An exposed phenylalanine, on a helix with an aspartate, a histidine and a tyrosine further along it, is the landmark of this site on a TetR family transcriptional regulator from Streptomyces. The binder is an antibody Fv. Nobody has measured binding here, and every structure and effect described comes from a computational prediction.

Target sequence: MDDELTTDEHLRALAALEAVVQNNDGALEVLAGGAPERPLAALLAAYGQHTLHRVLLAAYGVEATMTRDETGQRVAELNGDPMARIVFLLADSLHYQAVLAGDDDLVTAKRIGGSILLAIHAFTDADNQDALTLLRALRNEALRAG

Starting Fv: VH: QVQLQESGPGLVKPSETLSLTCTVSGFLIVLYKWHWVRQAPGKGLEWLGVIGYFGDTNYNTPFTSRLTISVDTSKNQFSLKLSSVTAADTAVYYCARQHYSALDHWGQGTLVTVSS VL: EIVLTQSPDFQSVTPKEKVTITCRASQSVEKFLHWYQQKPDQSPKLLIKHAKTLESGIPSRFSGSGSGTDFTLTINSLEAEDAATYYCQQSYIYPFTFGQGTKLEIK

Structure prediction before any mutation:
């Protein structure tokens, strides 16, 4: 069974990132939820890894419609880039932080969210105003895909 | 759907090299870390090693001189070679995917018998 | 190397009963402890990750607890299909290690 984010988890992560951009701790507390939902830090780390992987694959021209041979060639280029290696390792670091956090550790969740937003800015050359616009666009995309 | 399948010879002579391949379908092999685990008949699970995103490996201590794990991204496969095998290496060999920290998908396993 | 010691090695249990399996680590693994189920002639299957997080598709009668060195897998209201060998495994530090296993049988 694949451990992909559900549509609801996708939307919850995006709402949390918007709350981080807006410094809205109250919204973060509401979005934290409880069992059986994934703790917010863990959710954000999973979303961050998913997003970073997608952005890297896109930057190297990997598309879902490609053949295995085409994909393998582009992935080989990605594997040769030390910047891609750093991104993969940093995504693991976010995950380790989330595992160590308590279920209601909103401080760690906010730090992970901030790291994801910095990575989004690095790949898109966006500022904070553009970050809200991007997050809203991503939310609309997730709703249409659902 | 994620699917892992081990393949290779089921019988290997002592002192030779055991060689197995895990074929992965349903996702890109570069996005995860990949493990080999074995189980001698009637015994528990023994971790052999892992290959990470960029070909970096870690091997269980008894195997550091005999074990090689490698990846072929173009075929979406990773492989195990265990040199100088003895009867103690007879086991079912599993490949497994690491997502986050846990091994969340496993192959069906393949029995390798080391016998004269 | 971190040694994981499970208790008991073997248990024969009656359906509908609660079953508790423990795993003790020789040094702290924090929350990087996972539980697997292996039925006869089958591959291991992930049940619980990071001490207490239930893997998707696993029945809610399974639960996990603990951190550091002492961990517990609990099966509430055992079912016949739960007859299997259960392993804990740590991913805190290389080499990764498994417990010796706990075999559950149905009376």
């Amino acid at each position: 069974m694949d451990d992909e984010l559900t549509t609801d988890e996708h939307l919850r992560a995006l709402a949390a990132l918007e709350a981080v951009v807006q410094n809205n701790d109250g919204a973060l507390e509401v979005l934290a939820g409880g069992a059986p939902e994934r703790p917010l830090a863990a959710l954000l780390a999973a979303y961050g890894q998913h997003t970073l992987h997608r952005v890297l694959l896109a930057a190297y021209g990997v598309e879902a419609t490609m053949t295995r041979d085409e994909t393998g060639q582009r992935v080989a280029e990605l594997n040769g880039d030390p910047m891609a290696r750093i991104v993969f390792l940093l995504a693991d670091s976010l995950h380790y932080q989330a595992v160590l956090a308590g279920d209601d550790d909103l401080v760690t969740a906010k730090r992970i969210g901030g790291s994801i937003l910095l990575a989004i800015h690095a790949f898109t050359d966006a500022d904070n105003q553009d970050a809200l616009t991007l997050l809203r666009a991503l939310r609309n995309e997730a709703l249409r895909a659902g | 759907q994620v699917q892992l399948q081990e393949s290779g010879p089921g019988l290997v002579k002592p002192s030779e090299t055991l060689s197995l391949t895990c074929t992965v379908s349903g996702f890109l092999i570069v996005l995860y870390k990949w493990h080999w685990v074995r189980q001698a008949p009637g015994k528990g699970l023994e971790w052999l090693g892992v290959i990470g995103y960029f070909g970096d490996t870690n091997y269980n201590t008894p195997f550091t001189s005999r074990l090689t794990i490698s990846v072929d991204t173009s075929k979406n496969q990773f492989s195990l070679k265990l040199s100088s095998v003895t009867a103690a290496d007879t086991a079912v060999y599993y490949c497994a995917r690491q997502h986050y920290s846990a091994l969340d998908h496993w192959g069906q396993g393949t029995l390798v018998t080391v016998s004269s | 190397e971190i040694v994981l010691t499970q208790s008991p090695d073997f248990q024969s249990v009656t359906p509908k009963e609660k079953v508790t399996i423990t795993c003790r680590a020789s040094q702290s693994v924090e929350k990087f402890l996972h539980w697997y189920q292996q039925k006869p002639d089958q591959s291991p299957k992930l049940l619980i990750k990071h001490a207490k997080t239930l893997e998707s598709g696993i029945p809610s009668r399974f639960s996990g607890s603990g951190s550091g060195t002492d961990f517990t897998l609990t099966i509430n209201s055992l079912e016949a299909e739960d007859a299997a060998t259960y392993y804990c495994q740590q991913s805190y530090i290389y080499p990764f290690t498994f417990g010796q296993g706990t075999k559950l049988e149905i009376k």

Residues are numbered sequentially along each chain rather than by an antibody scheme. At the start, the heavy chain covers that phenylalanine, target Phe88, along with Leu57 and Asp92, while the light chain lies over target Tyr96, Val99 and Leu100. Each candidate is made from and compared with the best design so far, which I call the template.

With methionine in place of light-chain Lys31, the first candidate is predicted to bind far worse. This CDR-L1 lysine hydrogen-bonds to the backbone of target Ala101. Methionine has similar reach but no side-chain donor, which may account for the loss, although the mutant cannot be placed reliably on the target.

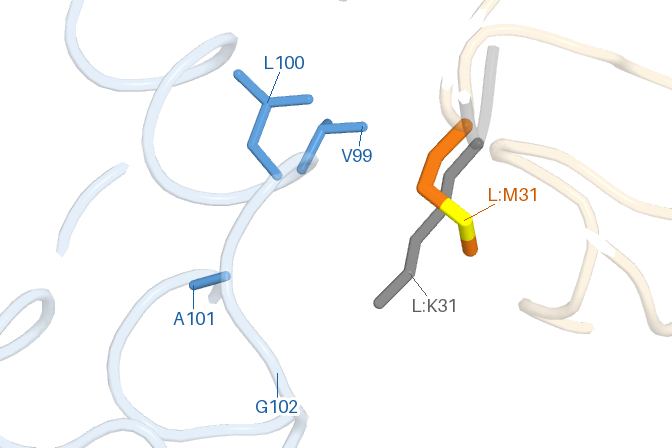
Methionine (orange) in place of light-chain Lys31 (gray), with target Val99, Leu100, Ala101 and Gly102 in blue. In every panel, a dashed line is a polar contact in that particular model; the description keeps to bonds found in a majority of the models.

Leucine in place of light-chain Phe32 is predicted to diminish binding greatly. The CDR-L1 ring rests against target Tyr96, Val99 and Leu100. No trustworthy complex emerges for the mutant, but a reasonable inference is that leucine, though hydrophobic, is too small to cover this patch. The starting design remains the template.

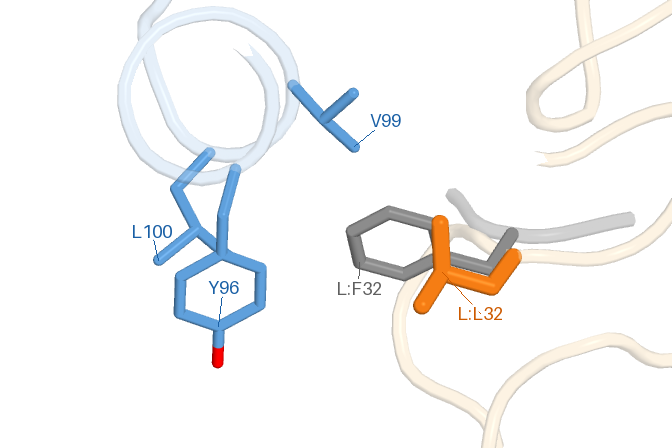
Leucine in place of light-chain Phe32, beside target Tyr96, Val99 and Leu100.

Leucine in place of heavy-chain Tyr100 is predicted to boost binding. The CDR-H3 tyrosine lies against target Ala46, Gln49 and His95, whereas leucine keeps only His95. Elsewhere, heavy-chain Arg97 gains a salt bridge to target Glu4 and light-chain Lys31 settles against target Val99, though heavy-chain Asp104 also comes near the like-charged Glu4. The smaller side chain may let the surrounding interface seat more comfortably. This candidate becomes the template.

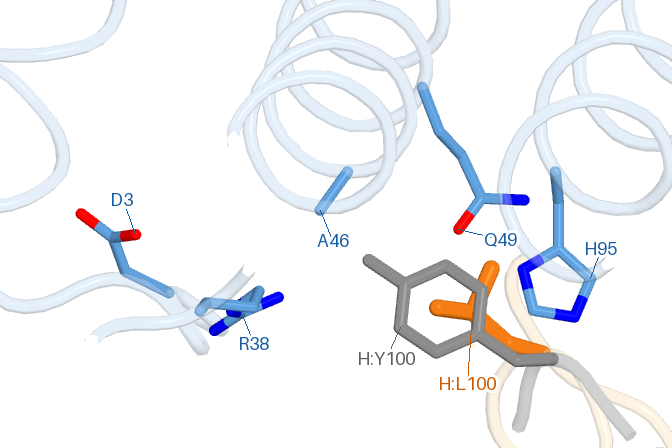
Leucine in place of heavy-chain Tyr100, with target residues including Ala46, Gln49 and His95.

With histidine in place of light-chain Phe32, computed binding goes down sharply. Phenylalanine still covers target Tyr96, Val99 and Leu100 in the template, while the mutant's position is too uncertain to describe. Histidine keeps a flat ring, but a smaller and more polar one, probably a poor match for this greasy surface.

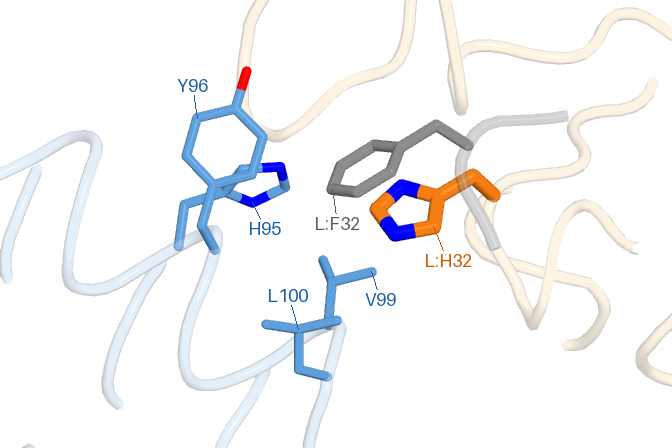
Histidine in place of light-chain Phe32, near target His95, Tyr96, Val99 and Leu100.

The candidate with valine in place of heavy-chain Leu31 is far inferior by the score. This CDR-H1 leucine nestles among target His53, Leu57 and Phe88. Valine is shorter and branches closer to the backbone, so it may fail to fill that space, but there is no dependable bound structure to confirm it.

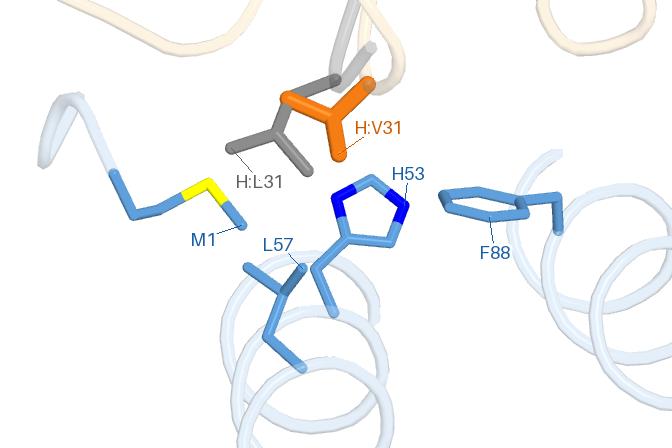
Valine in place of heavy-chain Leu31, with target Met1, His53, Leu57 and Phe88.

Putting histidine in place of heavy-chain Leu31 gives a candidate predicted to bind far worse. Leucine's fit against target His53, Leu57 and Phe88 gives way to an uncertain arrangement. A rigid, polar ring presumably imitates the branched aliphatic tip poorly.

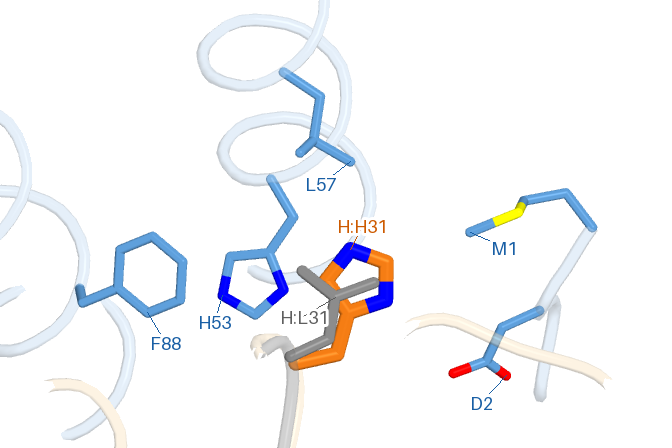
Histidine in place of heavy-chain Leu31, laid onto the earlier design's pose near target His53, Leu57 and Phe88.

Valine in place of light-chain Lys52 sends computed binding steeply down. The lysine, in CDR-L2, forms a salt bridge with Asp103 in a target loop. The mutant's contacts cannot be assigned, but a short, neutral side chain cannot supply that pairing, which suggests that the charge matters.

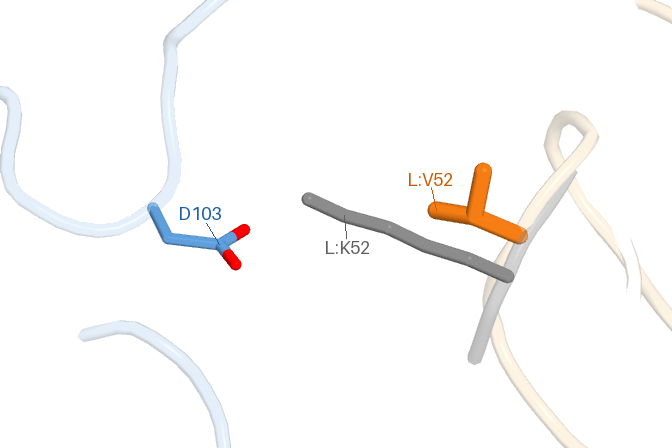
Valine in place of light-chain Lys52, with target Asp103.

Lysine in place of heavy-chain His99 is predicted to diminish binding severely. In the template, this CDR-H3 histidine leans on target Glu4 and hydrogen-bonds to it. Lysine might look like a natural partner for glutamate, yet it yields no convincing complex. The ring's shape and bonding geometry may count for more than a positive charge.

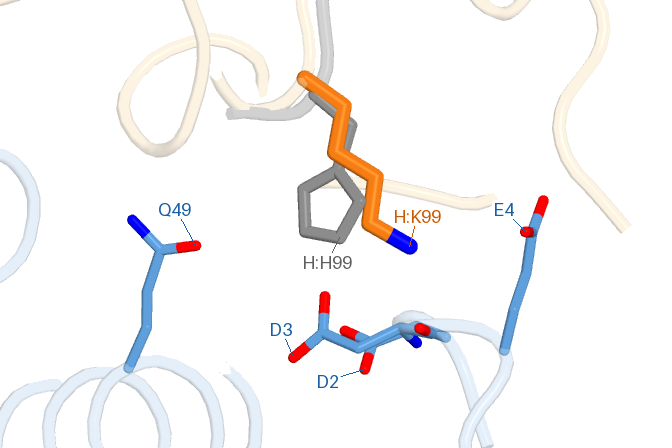
Lysine in place of heavy-chain His99, near target Asp2, Asp3, Glu4 and Gln49.

Leucine in place of light-chain Phe32, now on the template carrying heavy-chain Leu100, is predicted to bind worse. The new leucine retains target Tyr96 and Val99 but loses the ring's contact with target Leu100. A salt bridge between heavy-chain Arg97 and target Asp2 also disappears. This supports the idea that phenylalanine's breadth is needed to span the patch.

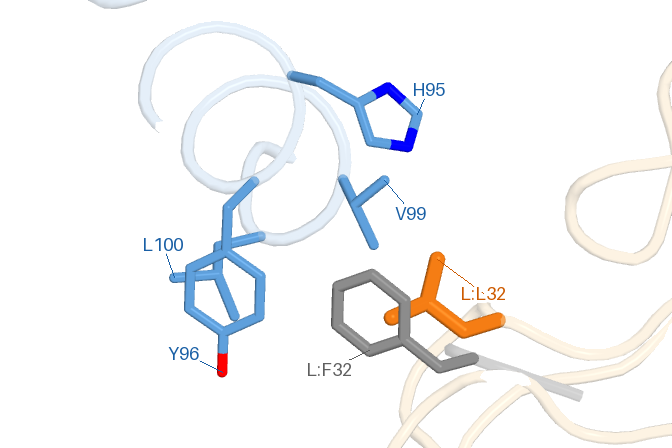
Leucine in place of light-chain Phe32, with target His95, Tyr96, Val99 and Leu100.

With isoleucine in place of heavy-chain Leu31, computed binding goes a long way down. Leucine's contacts with target His53, Leu57 and Phe88 have no reliably modelled counterpart in the mutant. Because the side chains are isomers, the likely problem is the position of the branch rather than size or hydrophobicity.

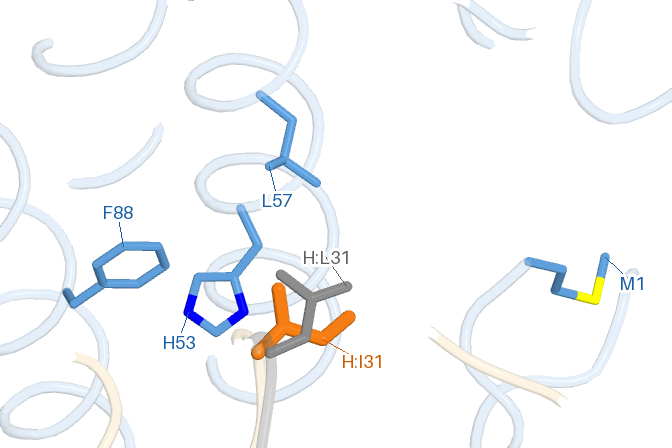
Isoleucine in place of heavy-chain Leu31, beside target Met1, His53, Leu57 and Phe88.

The candidate with proline in place of light-chain Tyr94 is superior by the score. Neither residue makes a consistent target contact from this CDR-L3 position, so direct contacts do not explain the gain. Elsewhere, heavy-chain Leu100 now reaches target Ala46 and light-chain Lys31 forms a salt bridge with target Asp103, while light-chain Lys49 ends up near the similarly charged target Arg38. Proline may act indirectly by restricting the loop's shape. It joins heavy-chain Leu100 in the template.

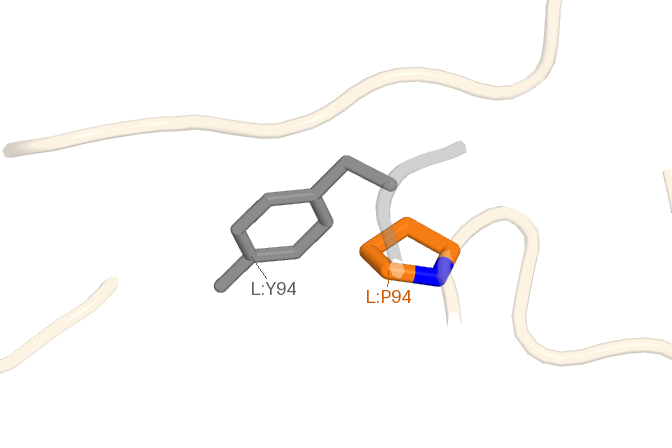
Proline in place of light-chain Tyr94, with no target residue close enough to be drawn.

Aspartate in place of light-chain Lys49 is predicted to boost binding. At this framework position, lysine holds a positive charge near target Arg38, whereas aspartate forms a salt bridge with it. Turning repulsion into attraction is the likely explanation, and the mutation is carried forward.

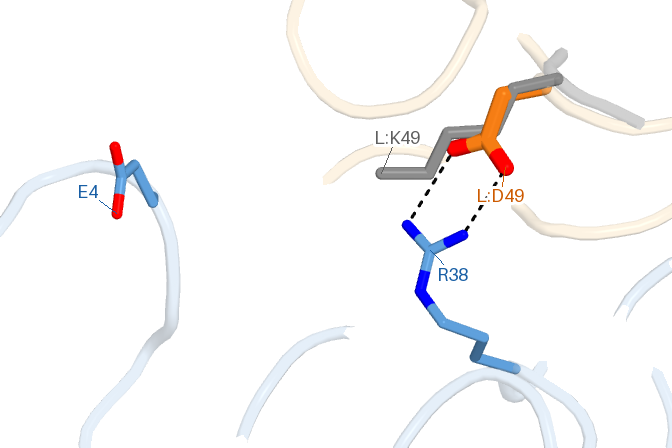
Aspartate in place of light-chain Lys49, with target Glu4 and Arg38.

On this updated template, histidine in place of heavy-chain Leu31 is inferior by the score. Histidine still touches target His53 and Leu57 and adds a backbone hydrogen bond with His53, which heavy-chain Tyr53 now contacts too. However, leucine's contact with target Phe88 is gone, and the additions apparently do not make up for the poorer fit.

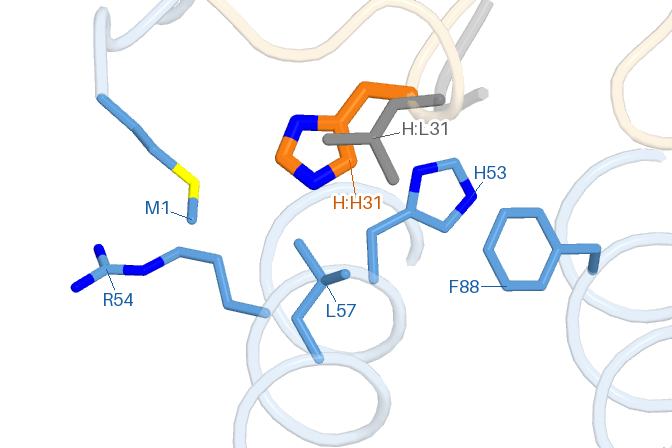
Histidine in place of heavy-chain Leu31, among target His53, Arg54, Leu57 and Phe88.

Methionine in place of light-chain Glu55 leaves computed binding essentially unchanged. Either side chain only grazes target Arg38 from this CDR-L2 position, so the glutamate's charge probably contributes little. The template keeps glutamate.

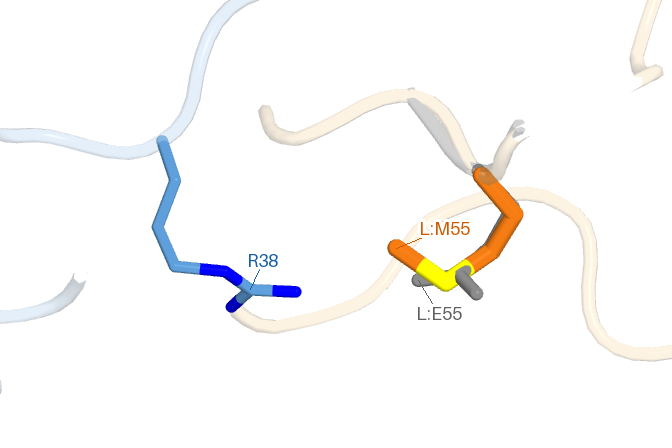
Methionine in place of light-chain Glu55, near target Arg38.

With leucine in place of light-chain Tyr92, the candidate is predicted to bind about as well as the template. The CDR-L3 tyrosine rests against target Tyr96, while leucine makes no lasting contact, suggesting that this interaction is dispensable. The mutation is not kept.

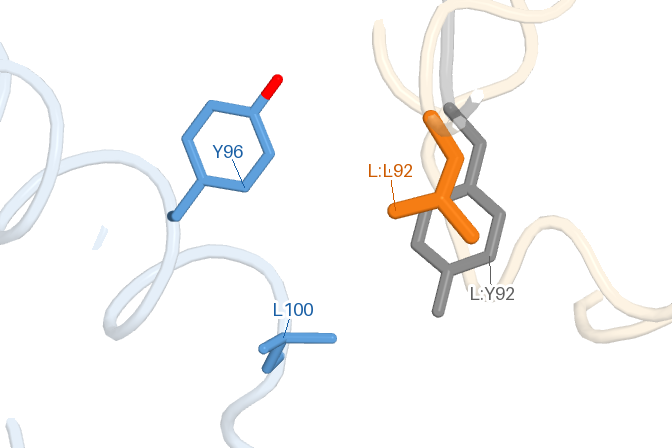
Leucine in place of light-chain Tyr92, with target Tyr96 and Leu100.

The best design overall has leucine in place of heavy-chain Tyr100, proline in place of light-chain Tyr94 and aspartate in place of light-chain Lys49. It is predicted to bind far better than the start, and its interface is modelled with confidence.

Final Fv: VH: QVQLQESGPGLVKPSETLSLTCTVSGFLIVLYKWHWVRQAPGKGLEWLGVIGYFGDTNYNTPFTSRLTISVDTSKNQFSLKLSSVTAADTAVYYCARQHLSALDHWGQGTLVTVSS VL: EIVLTQSPDFQSVTPKEKVTITCRASQSVEKFLHWYQQKPDQSPKLLIDHAKTLESGIPSRFSGSGSGTDFTLTINSLEAEDAATYYCQQSYIPPFTFGQGTKLEIK

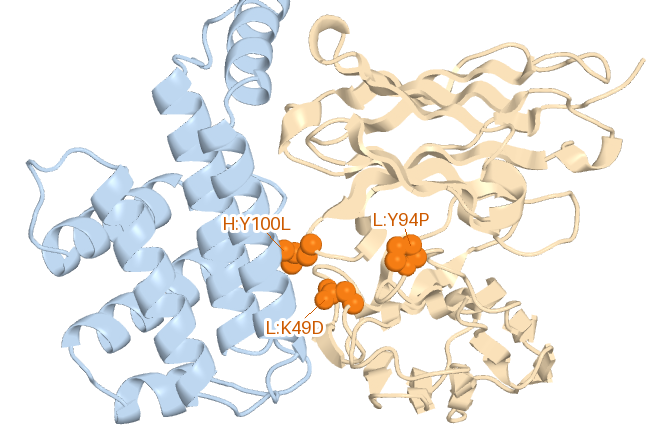
The whole final complex, with the target in pale blue, the binder in pale orange and the side chains that differ from the start as orange spheres.

For this target, the predictions favor closely fitted hydrophobic anchors: leucine at heavy-chain 31 against target His53, Leu57 and Phe88, and phenylalanine at light-chain 32 across target Tyr96, Val99 and Leu100. Heavy-chain Lys33, Tyr53 and Phe54 also engage the region around target Phe88 and Asp92, though no mutation tests their importance. Leucine is preferred to tyrosine at heavy-chain 100, and proline to tyrosine at light-chain 94.

Around the anchors, the predictions favor matched polar partners: lysines at light-chain 31 and 52 for the target's Ala101 backbone and Asp103, histidine at heavy-chain 99 for target Glu4, and aspartate at light-chain 49 for target Arg38. They argue against placing a positive charge beside that arginine, swapping those lysines for hydrophobic residues or that histidine for lysine, and making either anchor smaller, more polar or differently branched.